Student: The binder, an antibody Fv, covers a helical patch, neighbouring strands and the C-terminal tail of a eukaryotic TGS domain-containing protein.

The target is: MCCSMIPKIIKTGFSAIHLIYFFTAGPDEVKCWQIRRQTKAPQAAGAIHTDFERGFICAEVMKFEDLKELGSESAVKAAGKYRQEGKTYVVQDGDIIFFKFNVSGGGKK

The starting design is: VH: QVQLVQSGAEVKKPGASVKVSCKAFGYTPSVYYDHWVRQAPGQGLEWVGWILPELGTINYAQKFQGRVTMTRDTSISTAYMELSRLRSDDTAVYYCARWDVVNGGENIWGQGTMVTVSS VL: DIQMTQSPSSVSASVGDRVTIACRASESISSYLNWYQQRPGKAPQLLIYAADDLASGVPSRFSGSGSGTDFTLTINSLQPEDFATYYCQQGLSTPVTFGGGTKLEIK

Folding the sequences together gives this model.
């Protein structure tokens, strides 16, 4: 799945108004992912790979607009806009999400 | 059963670079992190970093930031760690480890690669 | 960064003894803690994950306990093959961090 401002395959349909985007970011790369509205964080991870849904522990979330306005992740944290969210979190359009999985001996589900 | 086989021992001079490979044999049904962990002679375990290419994410320990690059070539089931501007205190055994994103009990290590940095 | 402190740094014990090794995290890591065994000249091997779950093939004489910041590895009735170095490791956050290790030696 490629990051695109326009989901051209599906944008001409009614389903385009029910779609949102979130981002995953590392030091060297940002990826953009398309999901339906009302998708919870584990299912959002599952859109990337089904193992990610099964392995989901929690998500660290900030909004793209907050990062853009405040200039750094540190500033977003200082403003109280960097959040840890659990399995019931409904992903919002423009969320930047750092999914935590069973990185190194994950907790019990 | 998956087995991780690492490239052979390396002797390097200060200022050089080293690239260690870690090839997986066998089938893994799950997505996994490739971790790199080192151990200086007689010392404990020190985490170097991990990659998770399916998310496009990488994380390096701060002391290695700017000197380490980790990659995965999925076509040949091989992970790589390259460490540049080597110093004598980089002398260590370097382990690759595969940590399953689903099953916390699935944690597989390579045999280790000795990197010796001497002037 | 989450610091992991192991104690003791070494312990001498006899076959058949019961040994406990402590690991303390500098902040809560819930149950995201692994224990590893490393025999001389070999790679670490996972013993315990999620604080108290035995990895596949690990003998039942090994057990883990704790949550939050204080964790314990217990070895009941030591066997000759148990003389090794043991490491705890937190998996909640990056950077991933290990305890300093506990060397278990034959008395």
């Amino acid at each position: 799945m490629c990051c695109s401002m326009i989901p051209k395959i599906i944008k001409t349909g009614f389903s385009a108004i029910h779609l949102i985007y979130f981002f995953t970011a590392g030091p060297d790369e940002v990826k953009c992912w398309q999901i339906r509205r009302q998708t919870k964080a584990p299912q959002a991870a599952g859109a990337i790979h089904t193992d990610f849904e099964r392995g989901f522990i929690c998500a660290e979330v900030m909004k793209f607009e907050d990062l853009k306005e405040l200039g750094s992740e540190s500033a977003v944290k200082a403003a109280g806009k960097y959040r840890q969210e659990g399995k019931t979190y409904v992903v919002q359009d423009g969320d930047i999400i750092f999914f935590k999985f069973n990185v190194s001996g994950g907790g019990k589900k | 059963q998956v087995q991780l086989v690492q490239s052979g021992a390396e002797v390097k001079k200060p200022g050089a670079s080293v690239k260690v490979s870690c090839k997986a044999f066998g089938y893994t049904p799950s997505v996994y992190y490739d971790h790199w962990v080192r151990q200086a002679p007689g010392q404990g375990l020190e985490w170097v970093g991990w990659i998770l290419p399916e998310l496009g994410t990488i994380n390096y320990a701060q002391k290695f930031q700017g000197r380490v690059t980790m990659t995965r070539d999925t076509s040949i089931s091989t992970a790589y760690m390259e460490l540049s501007r080597l110093r004598s205190d980089d002398t260590a055994v370097y382990y690759c480890a595969r940590w399953d994103v689903v099953n916390g009990g699935e944690n597989i290590w390579g045999q280790g690669t000795m990197v010796t940095v001497s002037s | 960064d989450i610091q992991m402190t192991q104690s003791p740094s070494s312990v001498s014990a006899s076959v058949g003894d019961r040994v406990t090794i402590a690991c303390r995290a500098s902040e809560s890591i819930s149950s995201y803690l692994n224990w590893y065994q490393q025999r001389p000249g070999k790679a670490p091997q996972l013993l315990i994950y999620a604080a108290d779950d035995l990895a596949s093939g690990v003998p039942s004489r090994f057990s883990g306990s704790g949550s939050g910041t204080d964790f314990t590895l217990t070895i009941n009735s030591l066997q000759p093959e148990d003389f090794a170095t043991y490491y705890c490791q937190q998996g909640l956050s990056t950077p991933v961090t290990f305890g300093g290790g506990t060397k278990l030696e034959i008395k």

Tutor: All structures and binding changes here come from computation, not measurement. H: and L: mark the binder's heavy and light chains, each numbered sequentially, and target residues have no prefix. Each candidate is built on and compared with the best design so far, the reference.

Student: What happens with H:V31→I, H:G104→R and L:V96→I?

Tutor: The calculation disfavors them, so the start remains the reference. H:V31 lies against H49, D51 and F52, while H:G104 and L:V96 graze the tail. Larger side chains may crowd these sites, but the candidate has no reliable structure to show it.

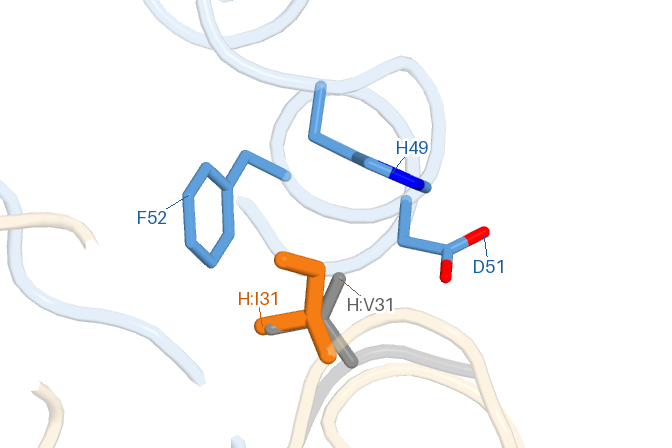
H:V31→I beside H49, D51 and F52, with the old side chain gray, the new one orange and target residues blue. Dashes in these pictures mark polar contacts in a single prediction; some don't hold up in repeat predictions, and the text doesn't count them.

Student: And H:V102→A, L:N34→R and L:S93→A?

Tutor: They are predicted to weaken binding and are dropped. H:V102 touches D51 and R54, L:N34 hydrogen-bonds to the S104 backbone, and L:S93 skims K100. The new contacts are uncertain, but alanine may cover too little, and arginine may be too long beside S104.

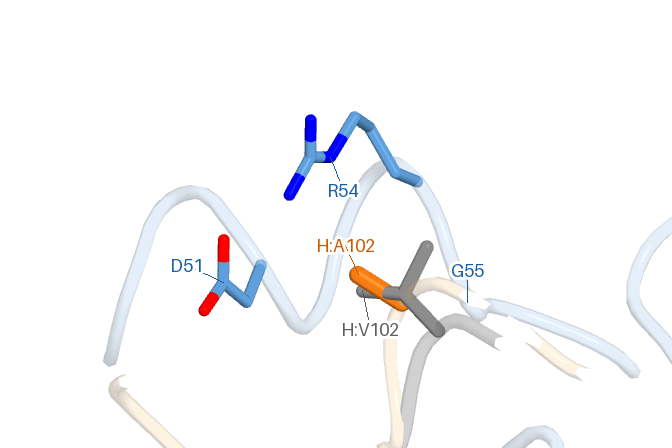
H:V102→A near D51, R54 and G55.

Student: What about H:T57→Q, L:S30→N and L:S31→D?

Tutor: This candidate is favored by the calculation and becomes the reference. In CDR-H2, H:T57 only brushes A25 and G26, whereas the longer glutamine reaches F98 and hydrogen-bonds to the F99 backbone. L:D31 gains contact with the oppositely charged K108, and L:N30 makes no lasting contact. The gains plausibly outweigh lost hydrogen bonds to T24 and N102, though no swap is isolated.

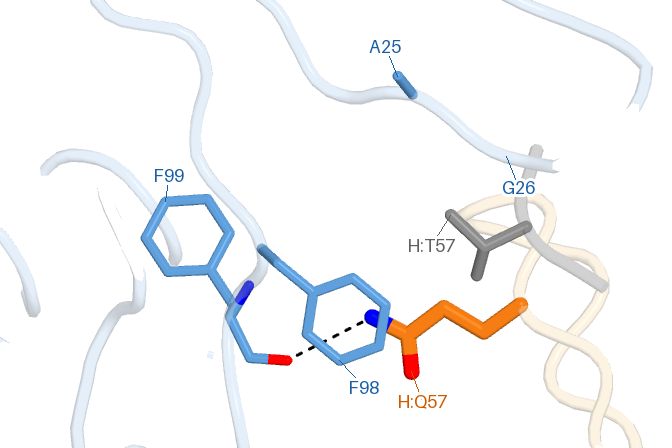
H:T57→Q with A25, G26, F98 and F99.

Student: How do H:Y33→F and H:E54→V fare?

Tutor: By the model, binding is far less likely, so the reference stays. H:Y33 rests against F101 and V103, and H:E54 against F52. One swap removes a hydroxyl and the other replaces a flexible acid with a branched side chain, but without a dependable structure the cause is unclear.

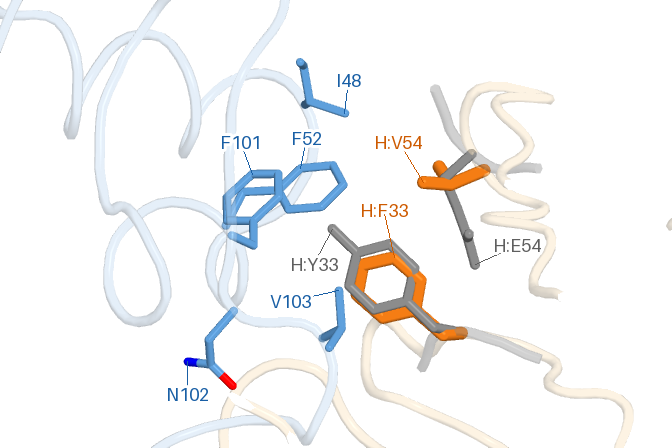
H:Y33→F and H:E54→V near F52, F101 and V103.

Student: Suppose H:Y33→F comes with H:D100→A and H:V101→I?

Tutor: That set is predicted to strengthen binding, and all three carry forward. H:F33 keeps F101 and V103 without the hydroxyl. In CDR-H3, the larger H:I101 adds D51 to its contacts with F52 and F101, and H:A100 forms a backbone hydrogen bond with G105, where aspartate only grazes N102. L:G91 gains a backbone bond to V103, while H:W99 loses its bond to S104. Since phenylalanine is tolerated here, H:E54→V looks the likelier problem in the previous candidate.

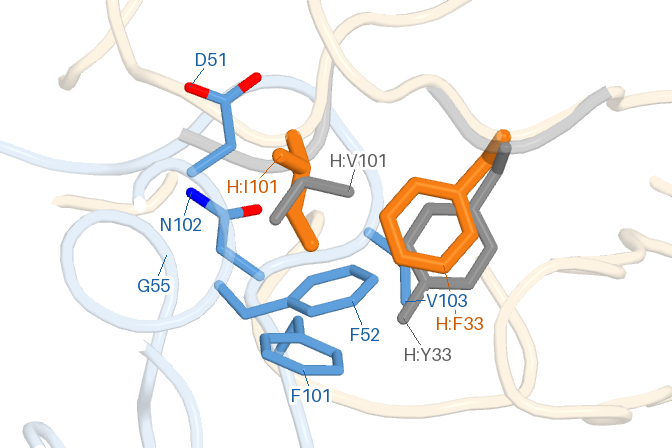
H:V101→I and H:Y33→F with D51, F52, F101 and V103.

Student: What of H:L52→M, H:Q57→F and H:I101→K?

Tutor: They are strongly disfavored by the calculation and discarded. H:L52 and H:I101 both touch F52 and F101. No trustworthy structure emerges, but lysine would bring a charge against those rings, and phenylalanine cannot make glutamine's hydrogen bond to F99.

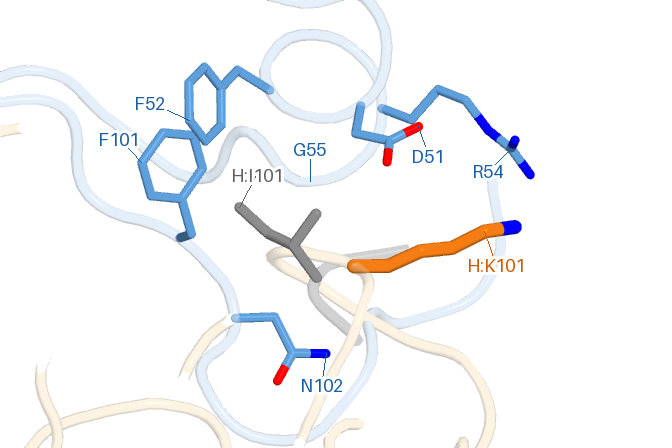
H:I101→K, laid onto the earlier design's pose, near D51, F52 and F101.

Student: And H:V31→L, H:L55→V and H:I101→S?

Tutor: Predicted binding weakens sharply, so none is kept. H:L55 nestles among I48, F52, F99 and F101, and the other two also touch F52. The new arrangement is uncertain, but valine and serine probably leave this hydrophobic patch underfilled.

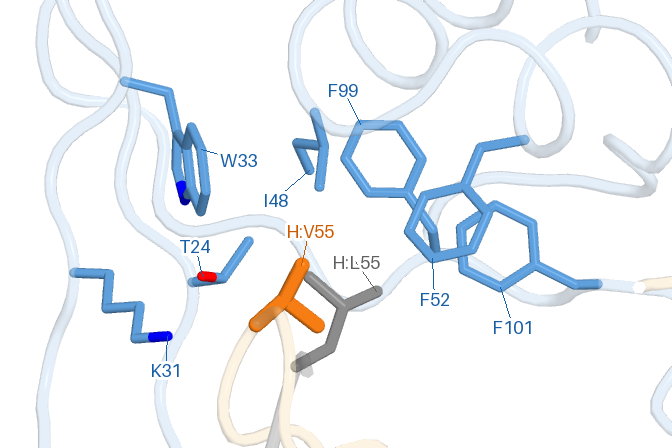
H:L55→V among I48, F52, F99 and F101.

Student: What comes of H:Q57→F, H:V102→W and L:Y32→K?

Tutor: The model finds this candidate much less likely to bind, and the reference holds. With no clear placement, I can only infer that it loses the bond to F99, crowds D51 and R54 with tryptophan, or misses the L:Y32 ring against N102 and G107.

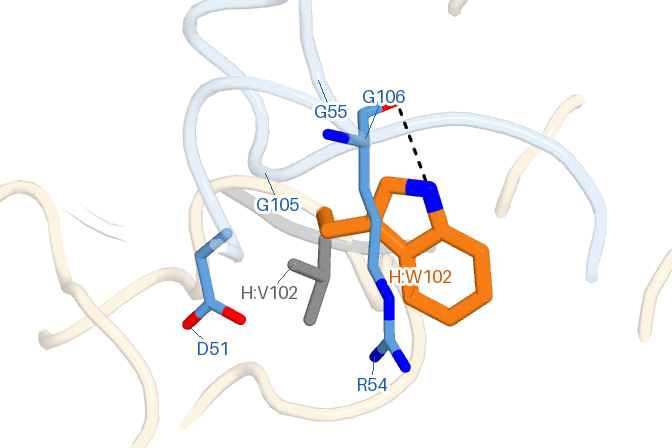
H:V102→W beside D51, R54 and G55.

Student: How about H:F33→W, H:L55→N and L:Y32→V?

Tutor: The calculation heavily disfavors them, and they are set aside. The new contacts are unresolved. Asparagine would put a polar amide in leucine's hydrophobic site, tryptophan may crowd F101 and V103, and valine offers the tail less surface than tyrosine.

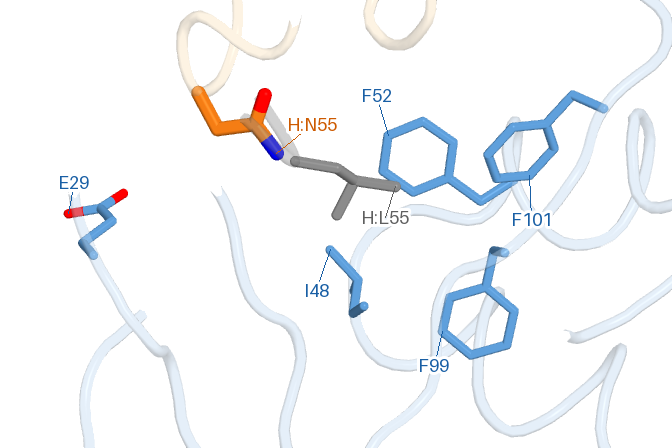
H:L55→N, laid onto the earlier design's pose, near I48, F52, F99 and F101.

Student: And H:L52→K, H:L55→W and L:A50→D?

Tutor: These are predicted to weaken binding greatly and are dropped. Both leucines lie against F52 and F101, where a charge or a bulky ring may fit poorly. L:A50 sits against G107 and K108, perhaps too snugly for aspartate. No reliable structure confirms either idea.

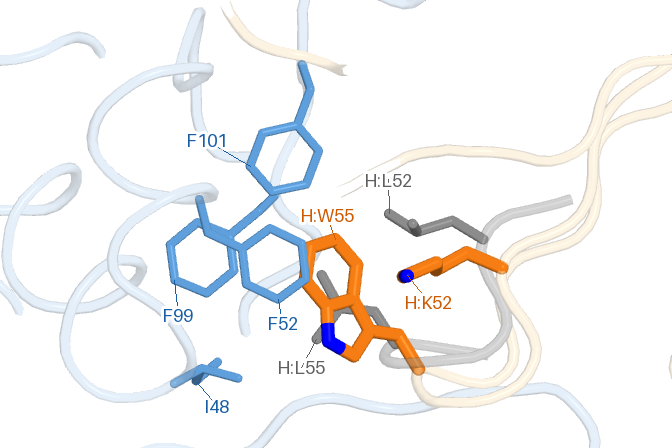
H:L55→W and H:L52→K, laid onto the earlier design's pose, with I48, F52, F99 and F101.

Student: What do H:I101→N, L:D31→L and L:D53→Q do?

Tutor: They make binding far less likely, by the model, so nothing carries over. The geometry is uncertain, but asparagine probably suits F52 and F101 less than isoleucine does. Both aspartates touch K108 only lightly, yet removing them could cost electrostatic attraction.

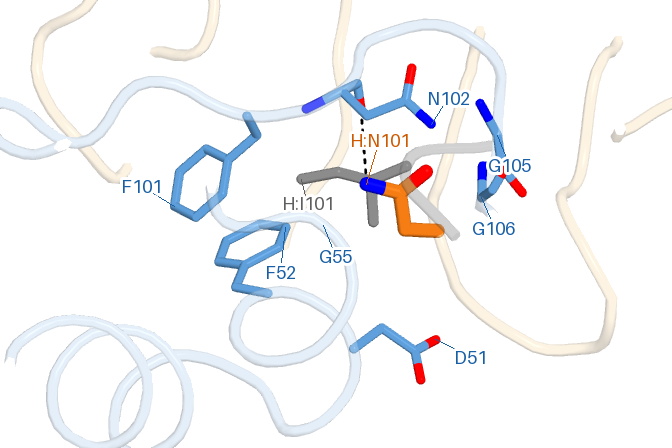
H:I101→N near D51, F52 and F101.

Student: And H:I101→N alongside H:W50→G and H:E54→F?

Tutor: This too is strongly disfavored by the calculation and left behind. Besides the polar swap, glycine removes the ring that meets V103, and H:E54→F alters a contact with F52. Any of these could matter, as the complex cannot be modelled with confidence.

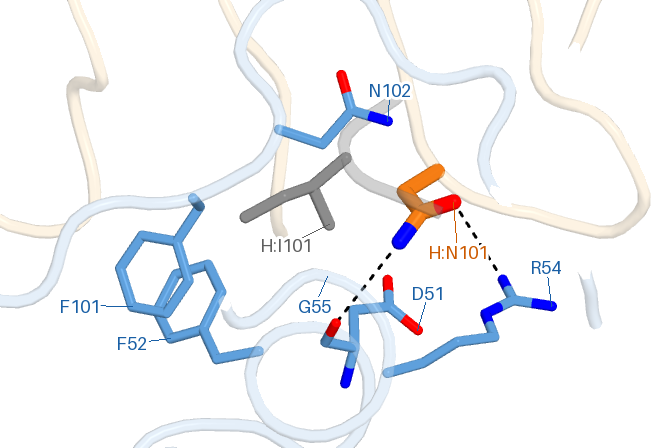
H:I101→N with D51, F52, R54 and F101.

Student: What about H:F33→L, H:I101→V and H:N103→D?

Tutor: Predicted binding is about unchanged, so the reference stands. H:L33 keeps V103 but loses F101, and H:V101 keeps both aromatic rings but loses D51. H:D103 trades hydrogen bonds with G105 and G107 for contact with K109. The smaller hydrophobic residues seem tolerable, unless the acid is offsetting their cost.

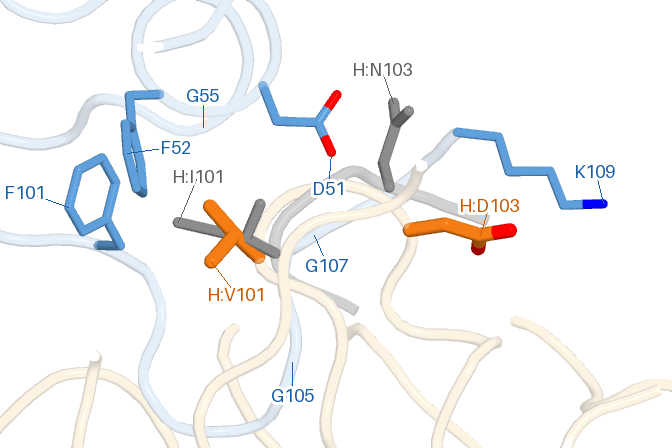
H:I101→V and H:N103→D with F52, F101, G105, G107 and K109.

Student: How do H:L55→M, L:Y32→S and L:G91→F turn out?

Tutor: A large loss of binding is predicted, and they are discarded. L:G91 bonds backbone to backbone with V103, so a ring there might displace the tail. Serine may lose tyrosine's contacts, and methionine may fit the hydrophobic patch less neatly, though the new placement is unknown.

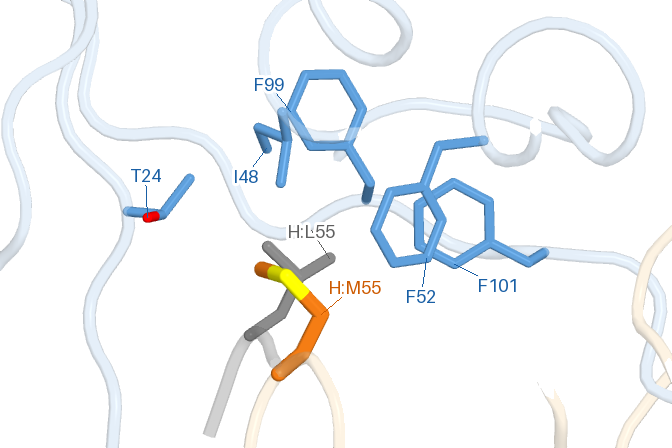
H:L55→M among T24, I48, F52, F99 and F101.

Student: And L:N34→E with L:T94→D?

Tutor: The calculation favors the pair, giving a new reference. L:N34 bonds to the S104 backbone, whereas the longer glutamate both hydrogen-bonds to S104 and presses against it. L:D94, like threonine, only brushes V103. Elsewhere, CDR-H2 gains backbone bonds to T24 and G26, and H:I101 loses D51. Extra acid may suit the lysine-bearing tail, but neither swap is tested alone.

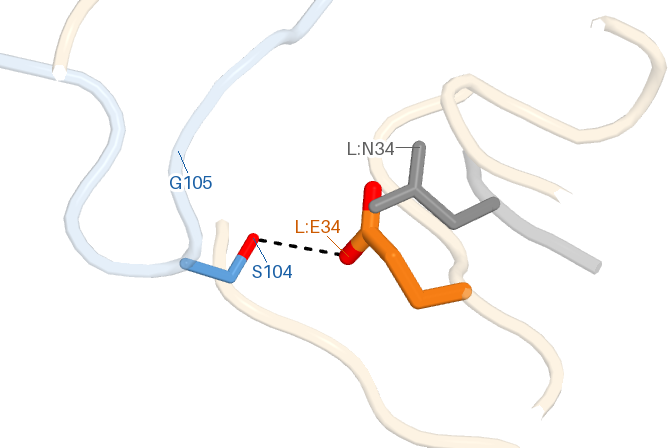
L:N34→E beside S104 and G105.

Student: What happens with H:L52→I, H:W99→F and H:N103→D?

Tutor: They are predicted to strengthen binding greatly, and all are kept. H:I52 retains F52 and F101, and H:F99 retains S104. H:N103 only grazes R54 and G106 in the reference, but aspartate forms a salt bridge with R54, bonds to G105 through its backbone and touches K109. Framework H:R72 gains a salt bridge with E29, albeit near the like-charged K31, while hydrogen bonds to D51 and G106 and the H:W50 contact with V103 disappear. Charge pairing plausibly helps, yet H:N103→D also appears in a candidate with no net gain, so credit belongs to the combination.

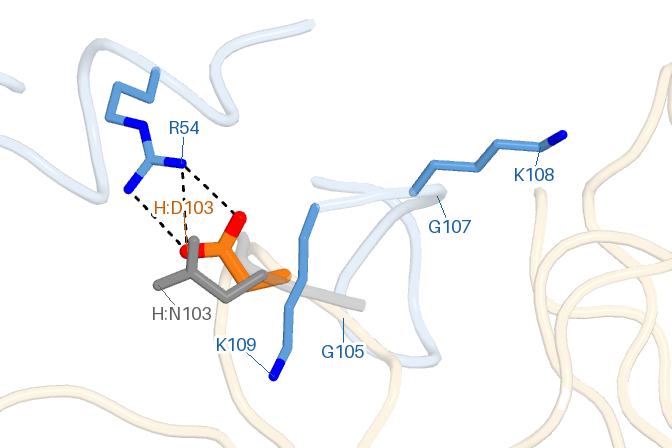
H:N103→D with R54, G105 and K109.

Student: Which design is best overall?

Tutor: This last one, which has a confidently modelled interface and is predicted to bind far better than the start: VH: QVQLVQSGAEVKKPGASVKVSCKAFGYTPSVYFDHWVRQAPGQGLEWVGWIIPELGQINYAQKFQGRVTMTRDTSISTAYMELSRLRSDDTAVYYCARFAIVDGGENIWGQGTMVTVSS VL: DIQMTQSPSSVSASVGDRVTIACRASESINDYLEWYQQRPGKAPQLLIYAADDLASGVPSRFSGSGSGTDFTLTINSLQPEDFATYYCQQGLSDPVTFGGGTKLEIK

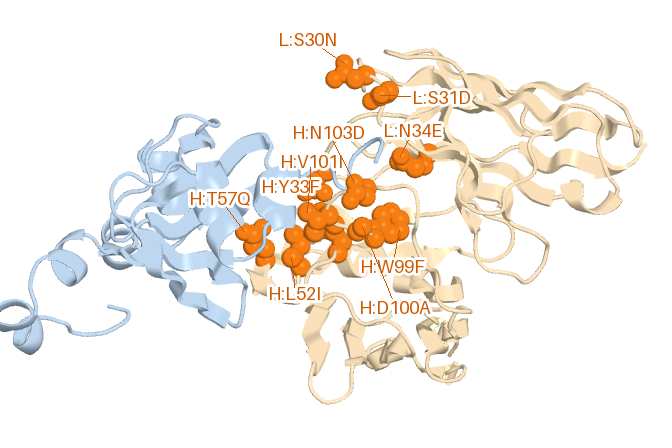
The whole final complex, with the target pale blue, the binder pale orange and side chains that differ from the start as orange spheres.

Student: So what does this target want from a binder?

Tutor: The predictions favor medium-sized hydrophobic side chains around F52 and F101, namely H:V31, H:I52, H:L55 and H:I101, with H:F33 spanning F101 and V103. They favor hydrogen-bonding partners for the strand and tail: H:Q57 for the F99 backbone, L:Y32 for N102 and L:E34 for S104. Around these, acids meet the target's positive charges in the final model, H:D103 with R54, L:D94 with K100, and L:D52 and L:D53 with K108.

They disfavor candidates that put polar or charged residues at H:I52 or H:I101, replace H:E54, H:L55 or L:Y32, or add bulk at H:G104 or L:G91 beside the tail. Because the swaps always come in groups, each of these preferences remains an inference.